# Minibinder design against CsgC

The binder covers a surface of the curli assembly protein CsgC, from Aurantimonadaceae, where largely nonpolar β-strands lie beside stretches of exposed backbone. All structures and binding effects described here are computed, and none has been measured.

Target sequence (possibly one domain of the protein): MRAAGRHSALLAAGIMLVTGGASRAAEPGAIAAIVVEPTDDGVRMTGRAVALSVLSVDAKMTIERSGSGGRTSTSQGGRFTLEKGESADVATVGLSMAAGDALSVELVLSVDGRTIARSVVETAP

Starting minibinder, 89 residues: MSRPRRAVVRADRGQRVRIVIEFEVNGFRITQTSEMDVPPGTEVVFFDPDDDDDDPLAIFRLPDGLEIVFYRRADGSVVVAELYRPEAA

The predicted pose of the binder on its target:
């Protein structure tokens, strides 16, 4: 029994010769999100990975801060094995209003060296 | 003044989706740009940023019924949470 009437002709025709439907092997997928929370004197940002499929993801969160105290850039990261719908918090960074600092945060998620998700947060001074 | 209240983007094939969300937290104007690979059939719904409603900021609806939601809490924080999963079958 073969599958007919699948989604796009490109996917169904090319791939589904293998099984009773289009190739359902999901590409590894994840969402890179930066959660932004108010604090007493500014904001706190947390890099979060949310799995759209079972995967092991390499996460790298790069934080760039600039202001009156100078410019800094740091990176934090790790490898996370996640079930579908599971999330992990990669790193947290804060920004103070009183210091007038600008903050740029980038979270990159990759599998086997291939970037599968990215989120960048930028604040205006 | 008036912005699109709701927009739906549908990924007819596996593809990379780019989302830009602008919001304000504790006086900071913030732009979050997110890119991700989504499976075919994924629907991305954008909502009105008007705060007089409990609407989320965006919803990713996967073809198996899983929803991943960007929403704003009452304290102004922006979070990503799972709000719906497919029924056990």
């Amino acid at each position: 029994m073969r599958a007919a009437g699948r989604h796009s002709a490109l996917l169904a025709a090319g791939i589904m010769l293998v099984t009773g439907g289009a190739s359902r092997a999901a590409e590894p997928g994840a969402i890179a999100a930066i959660v932004v929370e108010p604090t007493d004197d500014g904001v706190r940002m947390t890099g979060r990975a949310v799995a759209l499929s079972v995967l092991s993801v390499d996460a790298k969160m790069t934080i760039e801060r600039s202001g009156s105290g100078g410019r800094t850039s740091t990176s934090q990261g790790g490898r996370f094995t996640l079930e579908k719908g599971e999330s992990a918090d990669v790193a947290t960074v804060g920004l103070s209003m009183a210091a007038g600092d600008a903050l740029s945060v980038e979270l990159v998620l990759s599998v086997d060296g291939r970037t599968i998700a990215r989120s960048v947060v930028e604040t205006a001074p | 003044m008036s912005r699109p209240r709701r927009a739906v983007v549908r990924a007819d094939r596996g593809q990379r989706v780019r989302i830009v969300i602008e919001f304000e937290v504790n006086g900071f104007r913030i732009t979050q740009t997110s890119e991700m690979d989504v499976p075919p059939g994924t629907e991305v719904v954008f909502f009105d940023p008007d705060d007089d409603d409990d609407d989320p900021l965006a919803i990713f609806r996967l073809p198996d019924g899983l929803e991943i939601v960007f929403y704003r809490r009452a304290d102004g924080s922006v979070v990503v949470a799972e709000l719906y999963r497919p029924e056990a079958a």

At the start, binder residues 29 to 37 pair as a strand with the target's Ile116 to Ala124. Other binder side chains cover the target's Ile31 to Pro38, Val50 and Leu52. Each trial applies changes to the running best, initially this design, and is compared with it.

Trial 1. When it comes to V25I + D37L + S77H, predicted binding stays about where it was. The binder's Ile25 trades the target's Val43 for Glu37, and its His77 meets Pro38 instead of Glu37. Binder Leu37 keeps its backbone hydrogen bond to target Ile116 and adds side-chain contact. Gains and losses appear to cancel, and the changes are dropped.

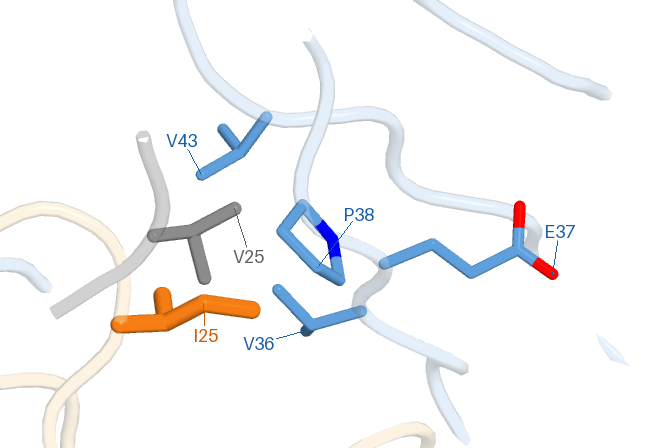
V25I beside target Val36, Glu37, Pro38 and Val43, with the old side chain gray, the new one orange and target residues blue. These views use one predicted model apiece and draw its polar contacts as dashes; only those that persist from model to model count as bonds in the text.

Trial 2. The model says D37Q + S77K + E82H leaves the interface about as strong as before. Binder Gln37 loses the backbone bond to target Ile116, and Lys77 makes no lasting contact, despite a charge that could suit target Glu37. Binder His82 is also out of contact. New backbone bonds to the target's Met16 and Val18 may compensate. Nothing is kept.

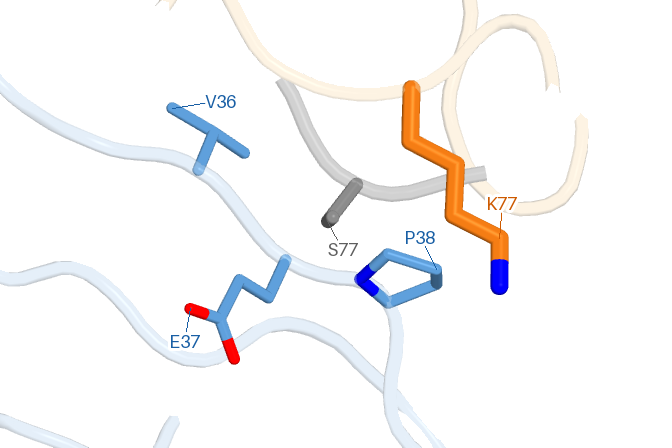
S77K with target Val36, Glu37 and Pro38.

Trial 3. R16Q + E35W + R85Q seems not to matter for predicted binding. Binder Trp35 keeps the backbone pairing with target Arg118 and lays its ring over Arg118 and Val120. Binder residue 16 moves its hydrogen bond from target Thr115 to Val18, while residue 85 stays clear. The extra aromatic cover brings no evident gain, and the set is dropped.

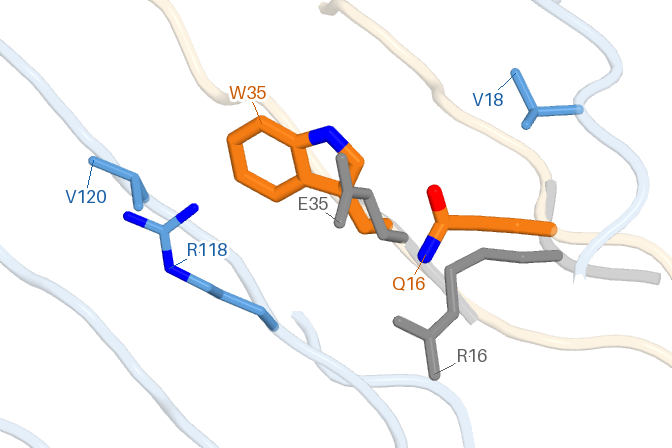
E35W and R16Q with target Val18, Arg118 and Val120, the old binder overlaid on the new pose.

Trial 4. With G27A + Q32P + R85Y, predicted binding gets far worse, and no reliable placement of the binder emerges. The binder's Gln32 had hydrogen-bonded to the target's Ile34 and Ser119 from the middle of the pairing strand. Proline lacks a backbone NH and fits strands poorly, so it is the likeliest cause, though the other changes cannot be cleared. All are discarded.

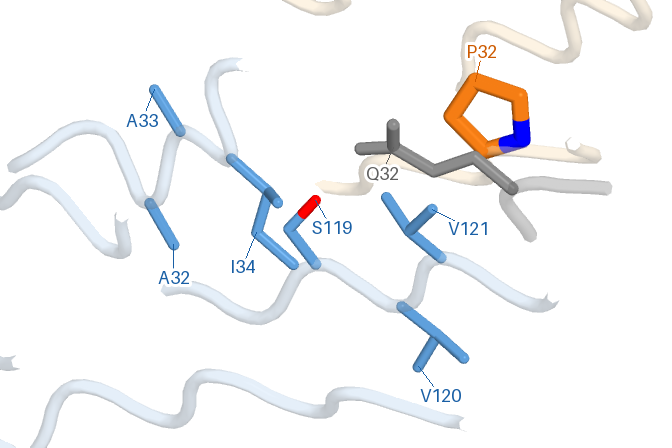
Q32P among target Ala32 to Ile34 and Ser119 to Val121.

Trial 5. The model finds that T31I + E35D + V78L leaves interface strength roughly intact. The binder's residues 31, 35 and 78 keep their backbone bonds to the target's Glu122, Arg118 and Val36, respectively, and Ile31 of the binder also reaches target Ala124. Pairing through the backbone plausibly explains the tolerance of new side chains. The running best stands.

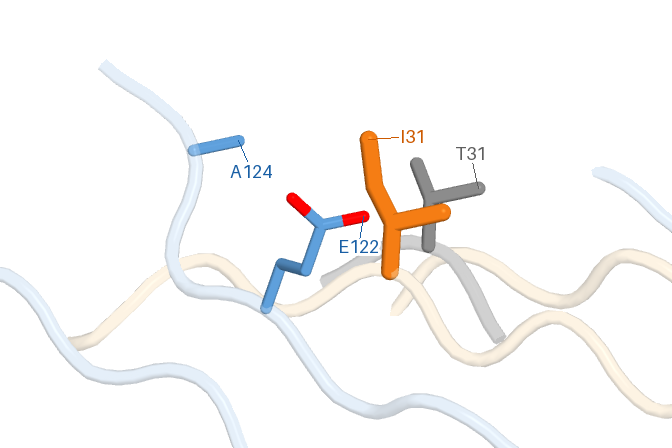
T31I with target Glu122 and Ala124, the old binder overlaid on the new pose.

Trial 6. R13H + D64G + R73S appears to make little difference to computed binding. Binder Gly64 gives up the salt bridge to target Lys84, Ser73 loses a faint contact with target Glu37, and His13 only grazes target Gly21 and Ser23. The bridge looks dispensable, perhaps because water competes for surface charges. The changes are not retained.

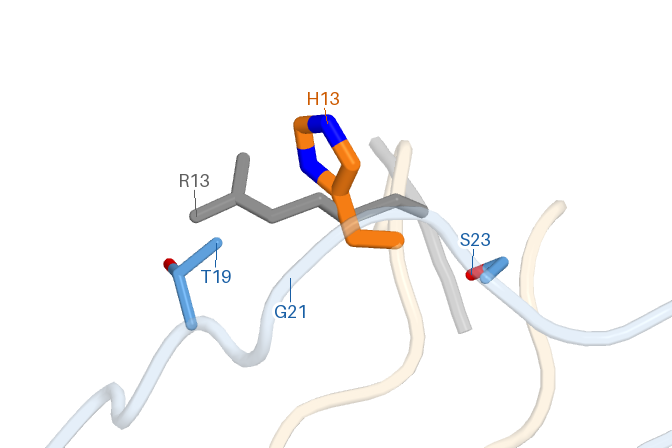
R13H near target Thr19, Gly21 and Ser23, the old binder overlaid on the new pose.

Trial 7. As for R16L + D75L, predicted binding holds about level. The binder loses Arg16's hydrogen bond to target Thr115 and Asp75's contact with target Pro38, and neither leucine finds a stable partner. It resettles and picks up contacts with target Ala32, Leu52 and Val121, which may offset the losses. Neither change is kept.

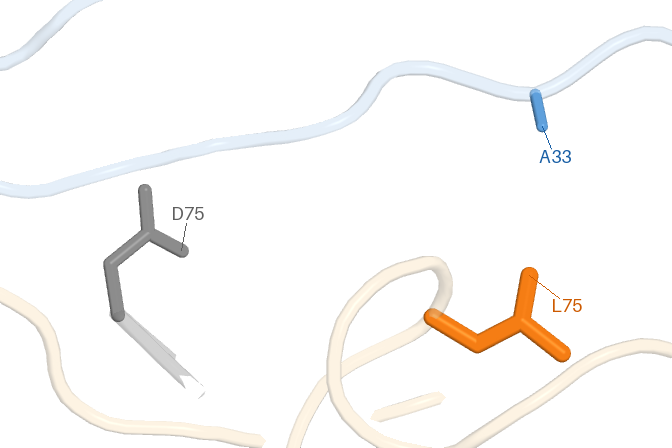
D75L with target Ala33, the old binder overlaid on the new pose.

Trial 8. The model says G27W + I68Y + R85N weakens the interface. Binder Trp27 gains contact with the target's Asp41, Gly42 and Met97 to Ala99, while Tyr68 keeps target Ile31 but exchanges Val50 for Leu52. Binder Asn85 stays clear. Tyrosine may be too bulky for this nonpolar patch, or the loop may need the flexibility of binder Gly27, also replaced in trial 4. The set is dropped.

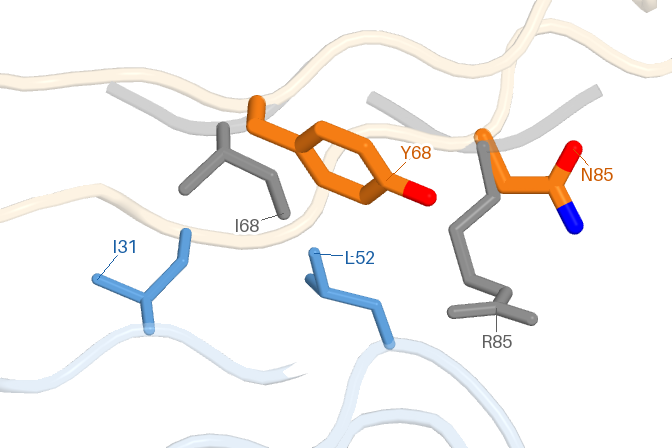
I68Y and R85N with target Ile31 and Leu52, the old binder overlaid on the new pose.

Trial 9. Q32L + F70I seems to have little effect on predicted binding. Binder Leu32 loses glutamine's hydrogen bonds and touches only target Val121. The smaller binder Ile70 no longer reaches target Ile31 or Ala33. Position 32 evidently can do without a polar side chain, but these changes are not adopted.

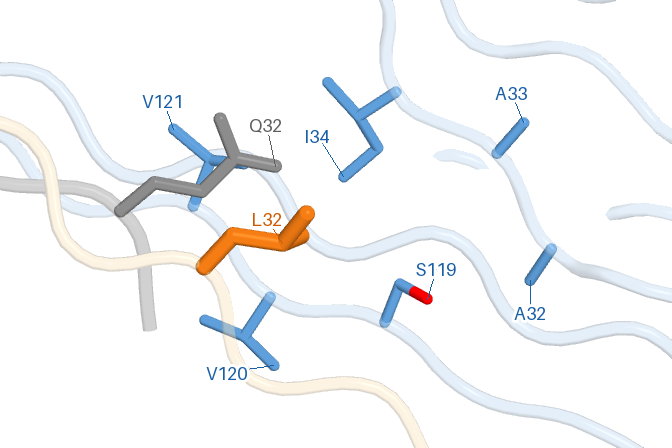
Q32L among target Ala32 to Ile34 and Ser119 to Val121.

Trial 10. For D37V + D75N + S77D, predicted binding is about unchanged. Binder Val37 loses the backbone bond to target Ile116, Asn75 leaves target Pro38, and Asp77 moves from target Glu37 to Pro38. As in trial 2, this end of the paired strand seems able to loosen at little cost. The running best is unchanged.

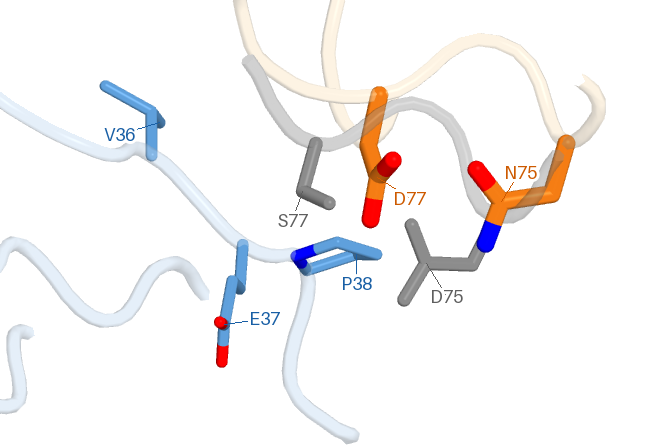
S77D and D75N with target Val36, Glu37 and Pro38.

Trial 11. In the model, T33Y + F60Q + R73Q weakens the interface. Binder Tyr33 keeps its backbone bond to target Val120 and adds side-chain contact, but Gln60 loses target Ile31 and Gln73 drifts from target Glu37. Putting a polar amide in place of a ring beside the nonpolar patch may be the cost. That is uncertain, since Phe60's contact also vanishes without penalty in trials 2, 3 and 9. Nothing carries forward.

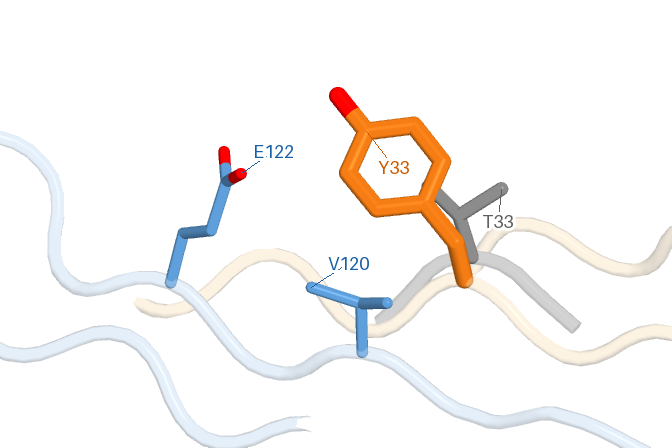
T33Y with target Val120 and Glu122, the old binder overlaid on the new pose.

Trial 12. R13L + T31V + V80I looks neutral for predicted binding. Binder Val31, β-branched like threonine, preserves the backbone bond to target Glu122. Binder Ile80 leaves target Ala33 and just brushes Arg48, while Leu13 skims target Ser23 and Arg24. The added nonpolar bulk finds little to cover, and the changes are dropped.

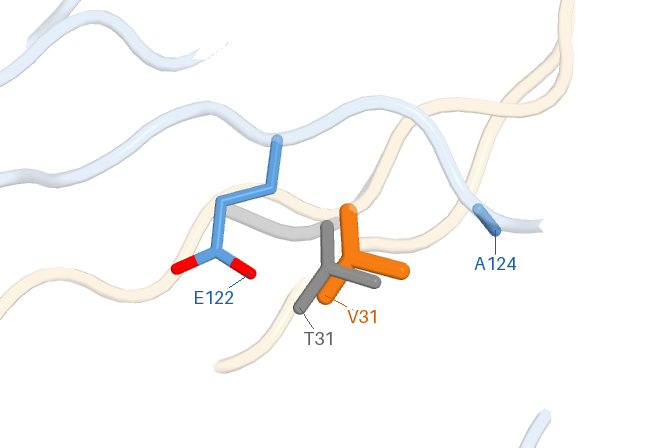
T31V with target Glu122 and Ala124, the old binder overlaid on the new pose.

Trial 13. When it comes to R16L + D37L + D64E, computed binding stays much the same. Binder Glu64 preserves the salt bridge to target Lys84, Leu37 stays paired with target Ile116, and Leu16 again loses target Thr115. Binder Arg73 comes near the like charge of target Arg48, with no clear net penalty. The set is not kept.

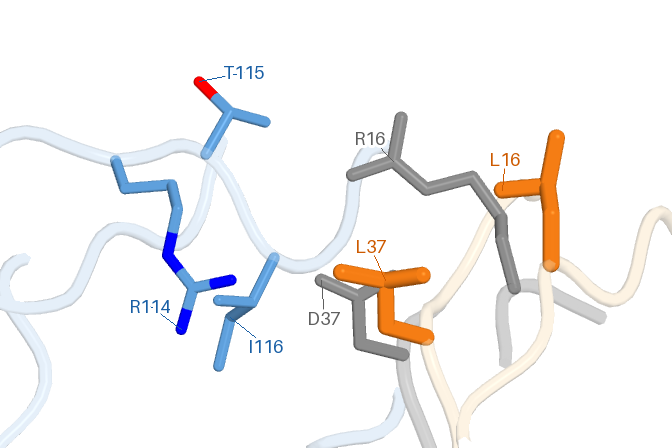
D37L and R16L with target Arg114, Thr115 and Ile116, the old binder overlaid on the new pose.

Trial 14. The model says F28H + R85P leaves the interface about as strong. The binder's Phe28 had touched the target's Gly42, Val43, Leu95 and Met97, whereas the smaller, more polar His28 retains only Met97. Binder Pro85 makes no lasting contact. The ring's wider reach appears optional, and the starting design remains the running best.

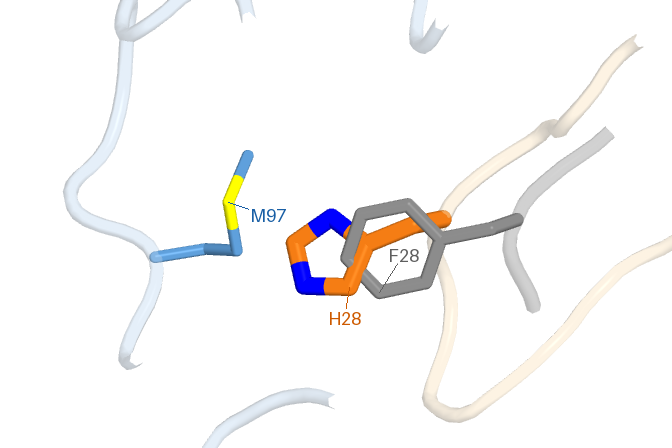
F28H with target Met97, the old binder overlaid on the new pose.

Trial 15. A7E + G14S + Q32M seems to help predicted binding. Binder Met32 trades glutamine's hydrogen bonds for nonpolar contact spanning the target's Ala33, Ile34 and Val121. Its flexible, unbranched chain may fit between these strands better than leucine does in trial 9. Binder Glu7 stays clear and Ser14 grazes target Ala22, but the binder also shifts, gaining contact with target Leu17 and Val18, so methionine cannot take sole credit. This becomes the running best.

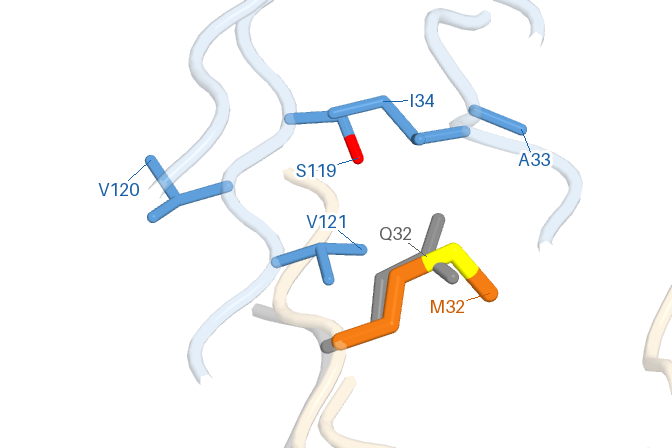
Q32M with target Ala33, Ile34 and Ser119 to Val121, the old binder overlaid on the new pose.

Trial 16. With F23H + S77A, predicted binding gets better. Binder His23 gives up phenylalanine's contact with target Val36, while Ala77 stays against target Glu37. Elsewhere, binder Phe28 gains target Ala98 and Thr123, and binder Leu66 gains target Leu52. The changed residues' own contacts do not explain the improvement, though a subtle reseating might. Both changes join the running best.

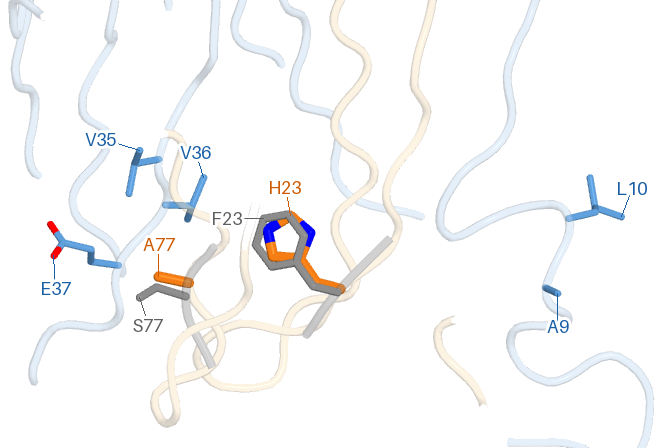
S77A and F23H with target Ala9, Leu10, Val35, Val36 and Glu37.

Trial 17. According to the model, H23F + M36H + E82T leaves interface strength about where it was. Binder Phe23 regains target Val36, His36 keeps target Ile31 and hydrogen-bonds to the backbone of Ala32, and Thr82 meets target Gly85. Meanwhile binder Phe28 loses target Ala98 and Thr123, possibly cancelling these gains. The changes are dropped.

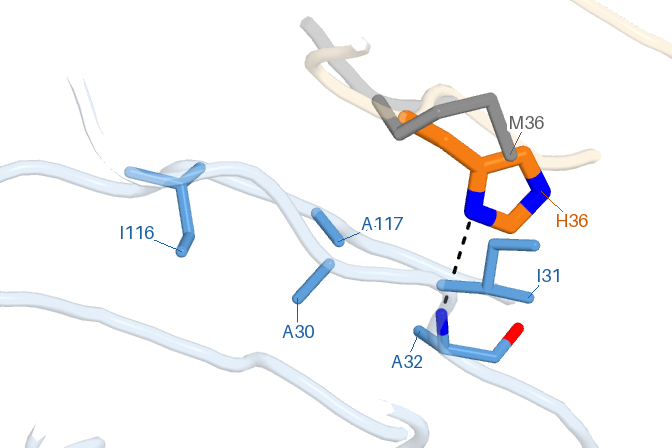
M36H with target Ala30 to Ala32, Ile116 and Ala117.

The overall best is the design from trial 16, carrying A7E + G14S + F23H + Q32M + S77A. It is predicted to bind far better than the starting design, with a confidently modelled interface.

Final sequence: MSRPRREVVRADRSQRVRIVIEHEVNGFRITMTSEMDVPPGTEVVFFDPDDDDDDPLAIFRLPDGLEIVFYRRADGAVVVAELYRPEAA

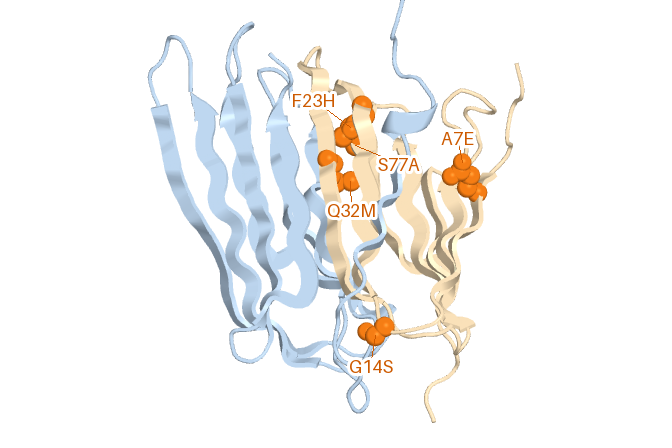
The final complex, with the target pale blue, the binder pale orange and side chains that differ from the start as orange spheres.

## What the predictions favor

The predictions favor a binder strand whose residues 29, 31, 33 and 35 pair through the backbone with the target's Ala124, Glu122, Val120 and Arg118. Side chains at binder 31 and 35 can vary. At binder 32, the best design has a flexible, nonpolar methionine reaching target Ala33, Ile34 and Val121.

Nonpolar cover carries much of the remaining interface. Binder Met36, Phe60, Ile68 and Phe70 surround target Ile31, binder Leu62 and Leu66 cover target Leu52, and binder Val25 and Ile30 cover target Val36. Backbone bonds from binder 16 and 18 also hold the target's Val18 and Met16. Histidine at binder 23 and a small alanine at 77 are favored as a pair, while the salt bridge to target Lys84 appears optional.

Above all, the predictions argue against proline in the pairing strand. They also suggest avoiding replacement of binder Gly27, tyrosine at binder 33 or 68, and glutamine at binder 60, although each of these was tried only alongside other changes.